The starting design is a 125-residue nanobody set against S-adenosylmethionine decarboxylase proenzyme from Candidatus Firestonebacteria. All structures and binding effects here are model predictions, and experiments might show otherwise.

Target: MKTIAWHISSKLHKCDPNKLNDFCFIQGVCLESVRVARFNLVNSAAYHHRLPNGKHQGISAVFIIEESHIAIYTYPEYGFAMLDILTCGSEEAAHKCHDFIVKQLKPGSIEKDNGEISGDFIPLKGWKSC

Starting design: QVQLVESGGGSVQAGGSLRLSCAASGRISSLVLMAWFRQAPGKERENVAVISWIFDTTYYAESVKGRFTISRDNAKNTVYLQMNSLKPEDTAVYYCAASTRYDSIGLSEDDVDYWGQGTQVTVSS

Folding the sequences together gives this model.
């Protein structure tokens, strides 16, 4: 039995809508979380959604790290955000990354769902274990 | 996934003090809070105190405010309940609890993900 990845999925309620809709703030918090957790950023993409009237509302951002990814989706209209972190690295680092983002967003409540990818993982011939 | 083990219960005279400990093991990084509940004979189990290290907050039931203090030792993954000025009404089985859910209004029994086995506290007149 071997654990090869850790997954954290959180629902953040009662957040400040202005912070959730602040494009620079959301990207900055997520980038800083990479540094705090000592992950290595590889690439990222972020999008500030638009309503039919042209106003920006809601942010989608994904940060590819060597250890997998961090993703965040904000719904300022509900004071709500979804946070998703997958890592093949340290479980402790994943939680540190997650908890840092949550502390910065200061939600009134959260639902943190934790999982692991485990099994009898034996590397195929000619391939190395991670 | 998470195991909680209480200790420190016992008998004490009214006005005395006790310190309960709850050691957590397993996937403890997944937790967002730990808490103490108690159940007196013939009564519903009630939340006594909550500590959340993510939000740096504590919560206390009105019946224990000023007398009980919840604290955490991060290095030992242990939460404490310091109980001072104990009253006969504090007699109960005390349970350690942990959750992956947090709400600033307090913690209901239904939100608890993990329970300890309980430790008896008896306060005599």
């Amino acid at each position: 039995m071997k654990t090869i990845a850790w997954h954290i999925s959180s629902k953040l309620h009662k957040c400040d809508p202005n912070k959730l809709n602040d494009f620079c703030f959301i990207q900055g918090v997520c980038l800083e979380s990479v540094r705090v957790a000592r992950f290595n950023l590889v690439n990222s993409a972020a999008y500030h959604h638009r309503l039919p009237n042209g106003k920006h509302q809601g942010i989608s951002a994904v940060f590819i790290i060597e250890e997998s990814h961090i993703a965040i989706y904000t719904y300022p209209e509900y004071g709500f955000a979804m946070l998703d972190i997958l890592t093949c690295g340290s479980e402790e680092a994943a939680h540190k990354c997650h908890d840092f983002i949550v502390k910065q967003l200061k939600p009134g409540s959260i639902e943190k769902d934790n999982g692991e990818i485990s099994g009898d993982f034996i590397p195929l011939k000619g391939w190395k274990s991670c | 996934q998470v195991q909680l083990v209480e200790s420190g219960g016992g008998s004490v005279q009214a006005g005395g003090s006790l310190r309960l400990s709850c050691a957590a093991s397993g996937r403890i990084s997944s937790l967002v809070l730990m808490a103490w509940f108690r159940q007196a004979p013939g009564k519903e189990r009630e939340n006594v105190a909550v500590i959340s290290w993510i939000f740096d907050t504590t919560y206390y039931a009105e019946s224990v405010k000023g007398r009980f203090t919840i604290s955490r030792d991060n290095a030992k993954n242990t939460v404490y309940l310091q109980m001072n000025s104990l009253k006969p009404e504090d007699t109960a089985v005390y349970y350690c609890a942990a959750s992956t859910r947090y709400d600033s209004i307090g913690l209901s029994e239904d939100d608890v993900d993990y329970w300890g086995q309980g430790t008896q506290v008896t306060v005599s007149s």

Residues are numbered sequentially along each chain, not by an antibody scheme. The binder's CDR3 runs alongside a target strand, where T100, Y102 and S104 pair backbone to backbone with target K112, I110 and G108. CDR1 and CDR2 reach a neighboring helix, with S29 against target H95 and I54 against target D99 and V102. Binder V32 and F55 both touch target I110. Salt bridges join binder R27, D56 and D103 to target E91, K103 and K14, respectively.

Each candidate is made from, and compared with, the best design so far, called the incumbent.

## Candidate 1: I54L and D56R

Predicted binding strength for the I54L/D56R variant is far lower than for the starting design. No reliable pose emerges, so the new contacts are unknown. Arginine replaces the acidic partner of target K103 and may repel that lysine, but the change in shape at position 54 could also matter.

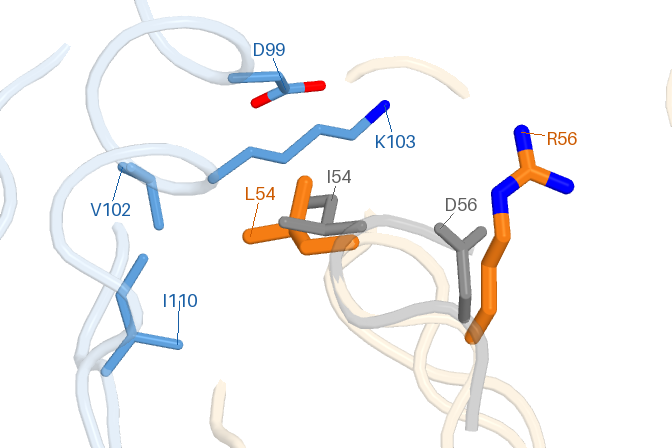
I54L and D56R are shown with old side chains in gray, new ones in orange, and target D99, V102, K103 and I110 in blue. Only one of the repeated predictions is pictured each time, with dashes for its possible hydrogen bonds; some don't hold up in repeat predictions, and the text doesn't count them.

## Candidate 2: S30G and T100K

The computed effect of S30G with T100K on binding is roughly nil, and the incumbent stays. Glycine only grazes target N114, where serine rested. Lysine keeps the backbone pairing with target K112 and hydrogen-bonds to N114, while binder D56 loses its salt bridge. Gains and losses may cancel.

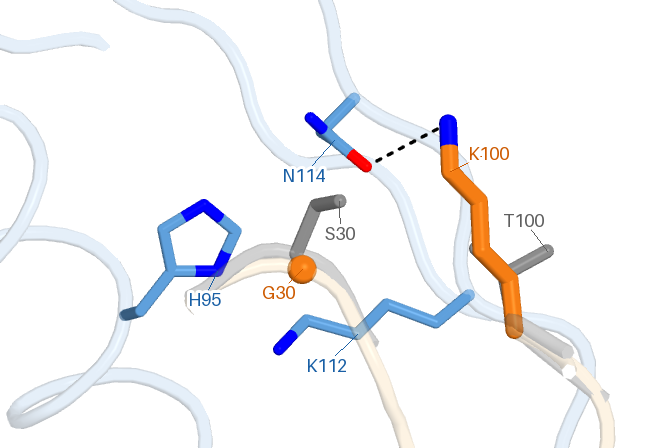
S30G and T100K appear beside target H95, K112 and N114.

## Candidate 3: R27P and S30L

Applied together, R27P and S30L are predicted to be detrimental to binding. The variant cannot be placed with confidence. Proline cannot reproduce arginine's salt bridge to target E91 and may forfeit its packing against target W6, while leucine might crowd target N114.

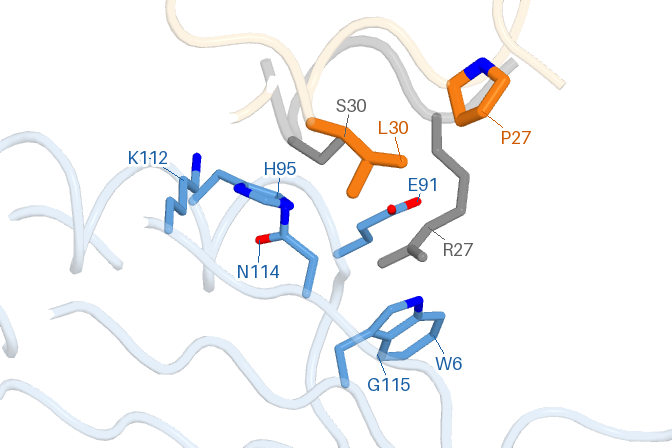
R27P and S30L are drawn with target residues including W6, E91 and N114.

## Candidate 4: R27L and I54L

For this binder, R27L with I54L greatly hinders predicted binding. The pose is again uncertain. Position 27 loses the charge that complements target E91, and moving the branch point of side chain 54 may spoil its fit against the target helix.

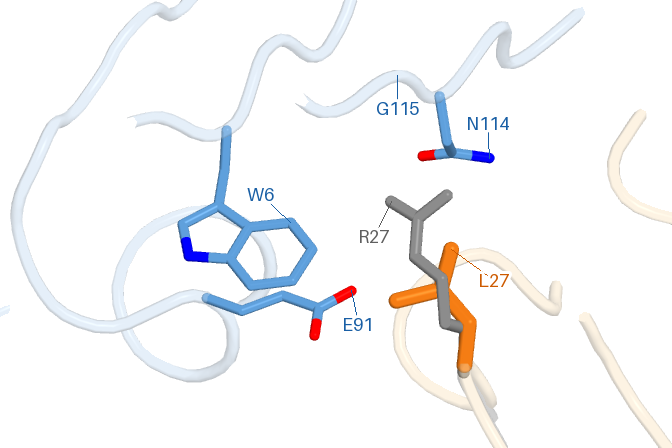
R27L, laid onto the incumbent's pose, is shown near target W6, E91, N114 and G115.

## Candidate 5: R101M and D103Y

Modelled binding strength for R101M/D103Y seems level with the incumbent, so neither mutation is kept. Binder R101's contact with target E111 and D103's salt bridge to target K14 disappear. Instead, methionine pairs its backbone with target K112, and tyrosine pairs with target I110 and lies against G108 and I110. CDR1 contacts shift too, suggesting a different but comparable seating.

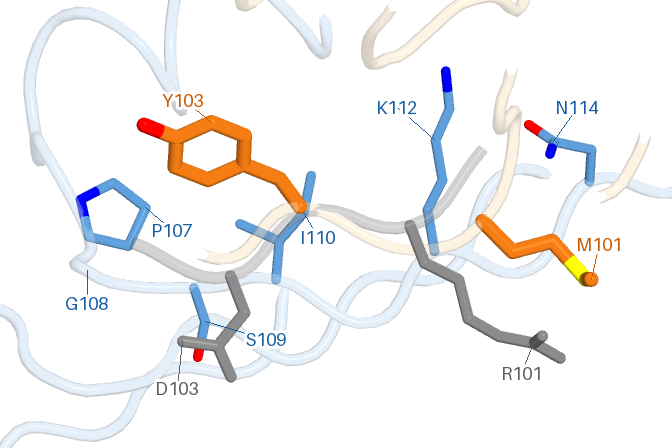
R101M and D103Y are shown along target P107 to I110, K112 and N114, with the old binder laid onto the new pose.

## Candidate 6: V32I and S104N

The predicted effect of V32I with S104N is favorable, and both are carried forward. Isoleucine touches target I110 and K112 as valine did, and its extra carbon may fill the space better. Asparagine retains the backbone bond to target G108 and adds packing there, while binder Y102 gains contact with target I110. Either mutation could supply the benefit.

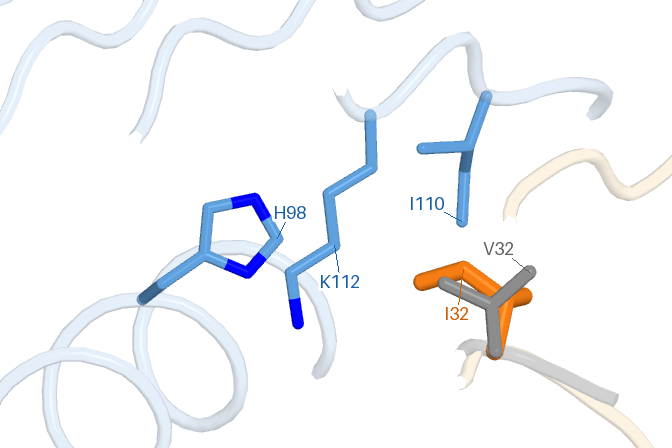
V32I is seen with target H98, I110 and K112.

## Candidate 7: L33A and F55Q

Applied to the new incumbent, L33A and F55Q are predicted to be strongly beneficial, and both are kept. Glutamine trades phenylalanine's packing against target V102, K103 and I110 for a hydrogen bond to the backbone of target P107, in a loop that may suit a polar partner. Binder R101, Y102 and N104 gain hydrogen bonds to target K112, S109 and K14. Position 33 has no lasting target contact before or after, so any contribution from it is probably indirect.

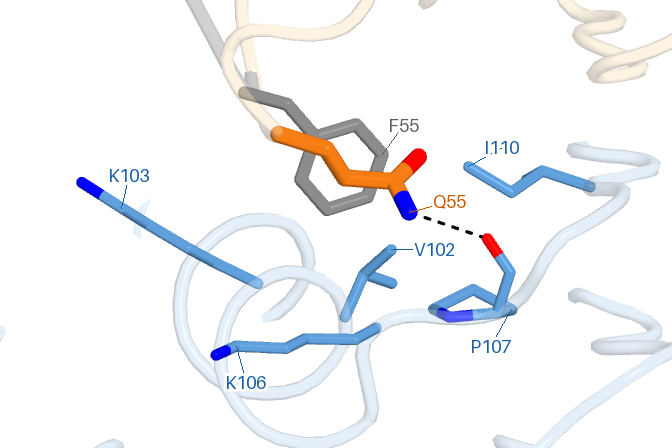
F55Q is shown among target V102, K103, K106, P107 and I110.

## Candidate 8: Y102F and D103Q

Y102F with D103Q is expected to hinder binding. Phenylalanine keeps the backbone pairing with target I110 but loses tyrosine's packing and the bond to target S109. Glutamine cannot form aspartate's salt bridge to target K14, and binder N104 also lets go of that lysine. CDR3 appears less firmly held.

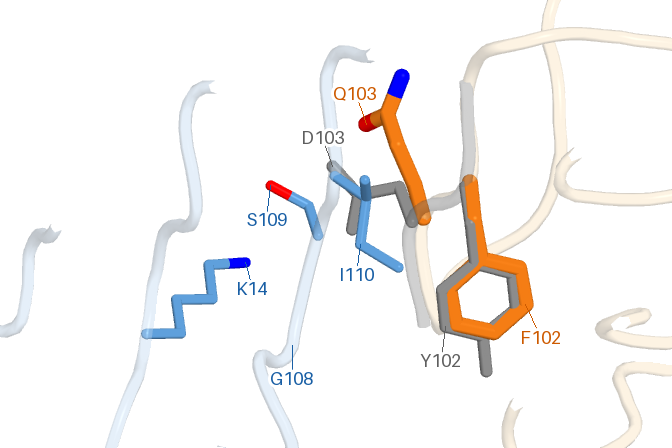
Y102F and D103Q appear with target K14, G108, S109 and I110.

## Candidate 9: I54L and T100A

Computed binding strength for I54L/T100A is lower than for the incumbent. Leucine still touches target D99 and V102 but no longer K103. Alanine preserves the backbone pairing with target K112 but lacks the hydroxyl for threonine's additional hydrogen bond, and binder I32 loses contact with K112. New packing by binder Q55 apparently does not compensate.

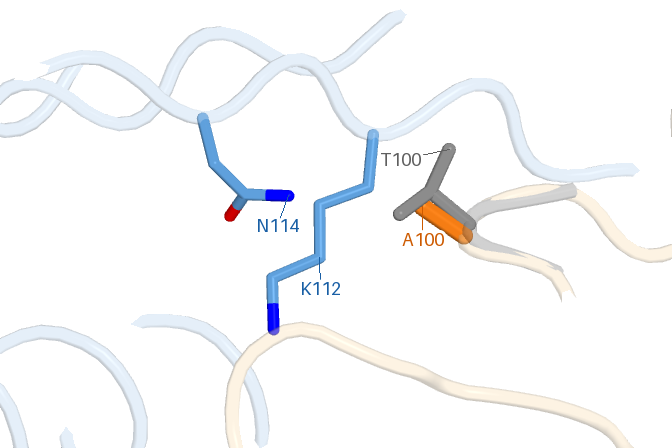
T100A is drawn beside target K112 and N114.

## Candidate 10: S29V and Q55E

The modelled effect of S29V with Q55E is unfavorable. Valine adds contacts with target E91 and H95, but glutamate only brushes the target and loses the bond to P107. Unlike glutamine, a charged glutamate side chain cannot donate a hydrogen bond to a backbone carbonyl, which may explain the decline.

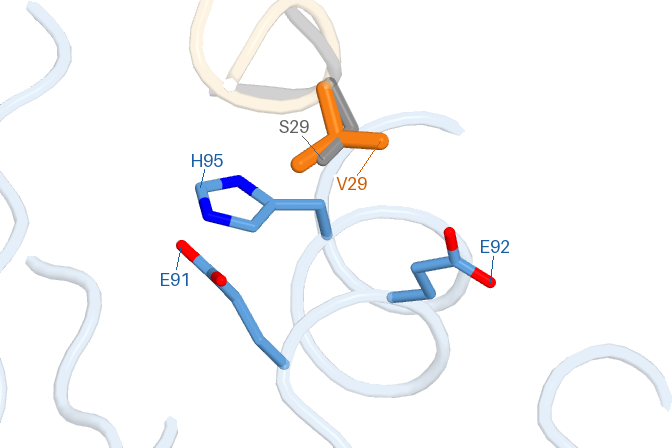
S29V is shown with target E91, E92 and H95.

## Candidate 11: T100R and N104D

Together, T100R and N104D are predicted to be about neutral for binding, and neither is adopted. Arginine exchanges threonine's side-chain bond to target K112 for one to target N114. Aspartate turns the hydrogen bond with target K14 into a salt bridge. Both backbone pairings survive, perhaps explaining why little changes.

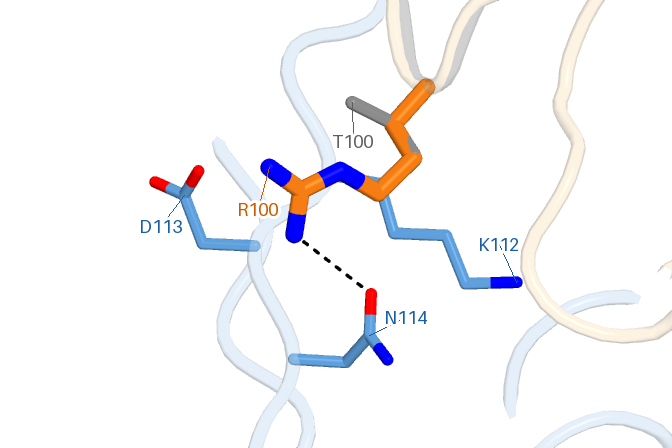
T100R appears alongside target K112, D113 and N114.

## Candidate 12: S29N and Y102K

For this binder, S29N with Y102K hinders predicted binding. Asparagine stays against target H95 but loses the backbone bond to target K112. Lysine touches target E111 in place of all tyrosine's contacts with G108, S109 and I110, and binder T100 detaches from K112. The strand pairing seems to come partly undone.

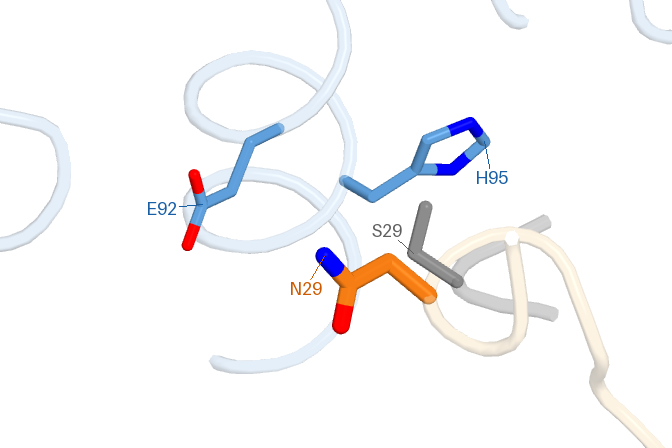
S29N is seen near target E92 and H95.

## Candidate 13: I54T and D103L

Predicted binding strength for I54T/D103L is far below the incumbent's. The smaller, more polar threonine retains target D99 but loses V102 and K103. Leucine gives up the salt bridge to target K14 and scarcely reaches the strand, while binder R101 and Y102 also shed contacts. Loosening two loops at once may account for the size of the drop.

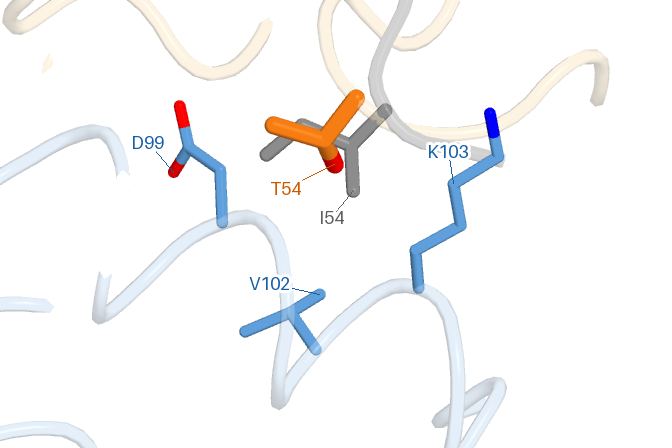
I54T is shown with target D99, V102 and K103.

## Candidate 14: R27N and I32E

The computed effect of R27N with I32E is strongly unfavorable. With no dependable pose, only the old contacts offer clues. Asparagine removes the charge paired with target E91, and glutamate brings a charge, probably costly to bury, to where isoleucine met target I110.

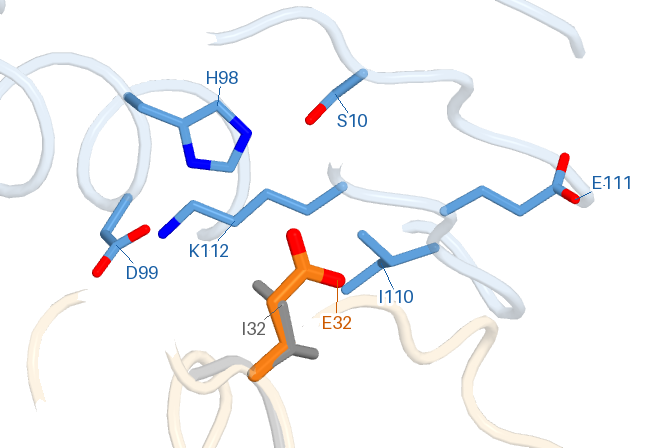
I32E, laid onto the incumbent's pose, is drawn with target residues including H98, I110 and K112.

## Candidate 15: W53R and T100H

Applied to the incumbent, W53R and T100H are predicted to be beneficial, and both are carried forward. Tryptophan made no stable target contact, whereas arginine forms a salt bridge with target D99, despite lying near the positive target K112. Histidine keeps only the backbone pairing with K112, and binder R101 swaps its bond to K112 for a salt bridge with target E111. The new charge pairs plausibly drive the gain, though neither mutation is tested alone.

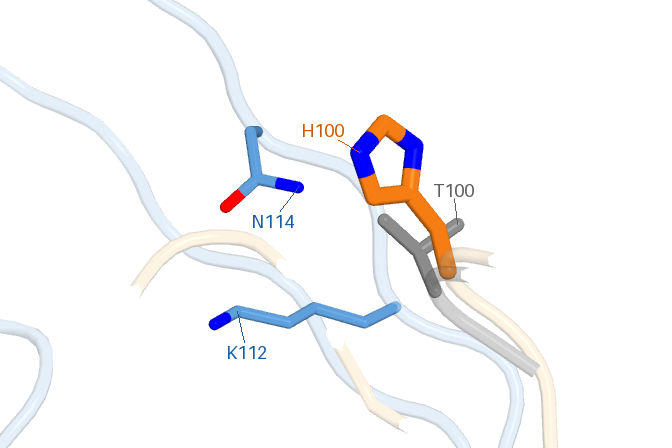
T100H appears beside target K112 and N114.

## Candidate 16: S30P and N104D

S30P with N104D is expected to hinder binding. Proline, which has no backbone NH, rests against target H95 and N114 but loses serine's backbone bond to N114. Binder S29 also loses its bond to H95. Aspartate again bridges to target K14, as in the neutral candidate 11, so suspicion falls tentatively on proline.

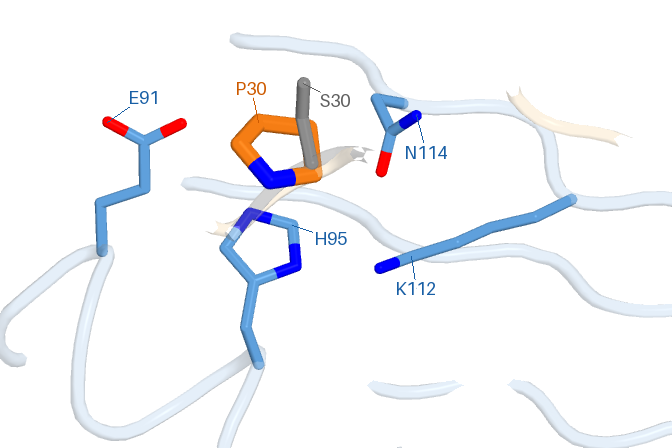
S30P is shown among target E91, H95, K112 and N114.

## Candidate 17: I54L and Q55F

Modelled binding strength for I54L/Q55F is lower than for the incumbent. Leucine touches the same target residues as isoleucine, so its contacts reveal no penalty. Phenylalanine packs broadly, from target V102 to I110, but sacrifices the hydrogen bond to target P107. That bond may be worth more than the added nonpolar contact.

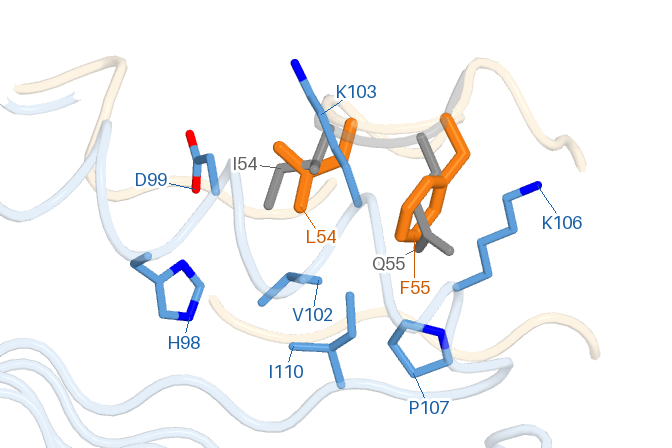
I54L and Q55F are drawn with target residues including D99, V102, K103 and P107.

## Candidate 18: I54T and Y102E

The predicted effect of I54T with Y102E is strongly unfavorable. No trustworthy pose results. Threonine offers less nonpolar surface to the target helix, and glutamate replaces the aromatic residue lying against target G108 and I110, so both patches probably suffer.

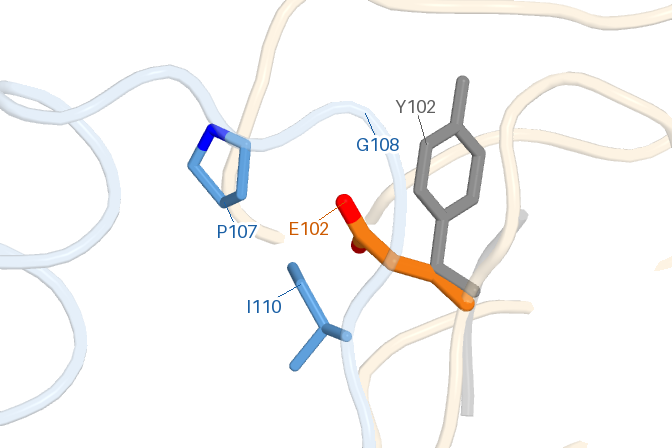
Y102E, laid onto the incumbent's pose, is shown near target P107, G108 and I110.

## What the target asks of a binder

The best design is candidate 15, which carries V32I, L33A, W53R, F55Q, T100H and S104N. Its interface is modelled with confidence, and it is predicted to bind far better than the start.

Final design: QVQLVESGGGSVQAGGSLRLSCAASGRISSLIAMAWFRQAPGKERENVAVISRIQDTTYYAESVKGRFTISRDNAKNTVYLQMNSLKPEDTAVYYCAASHRYDNIGLSEDDVDYWGQGTQVTVSS

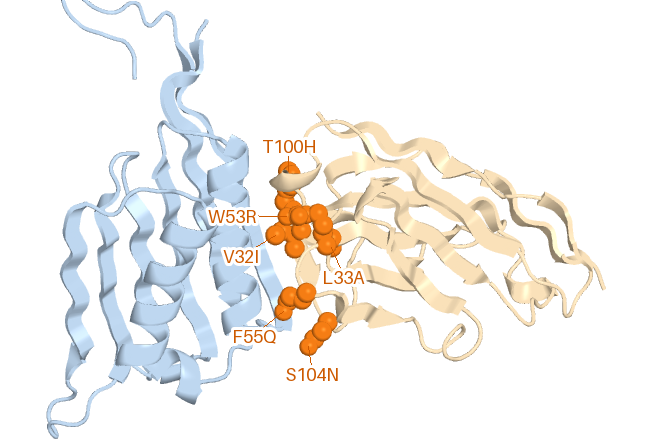
The final complex shows the target in pale blue and the binder in pale orange, with side chains that differ from the start as orange spheres.

Because mutations come in pairs, preferences at single positions are inferences. The predictions favor a CDR3 whose backbone pairs with target G108, I110 and K112. Binder position 100 accepts threonine, lysine, arginine or histidine, while 102 does best as tyrosine. Binder R101 complements target E111, and D103 and N104 give target K14 an acidic and a polar partner, although a reseated variant with M101 and Y103 holds level.

Around the helix, the predictions favor arginines at binder 27 and 53 for target E91 and D99, and isoleucines at 32 and 54 for target I110 and V102. They also favor small serines at 29 and 30, and a hydrogen-bond donor such as glutamine at 55, here accompanied by alanine at 33.

The changes to avoid are replacing binder R27, putting leucine or threonine at 54, introducing charge at 32, 55 or 102, and placing proline at 27 or 30. Every candidate containing one of these is predicted to bind less well than its incumbent.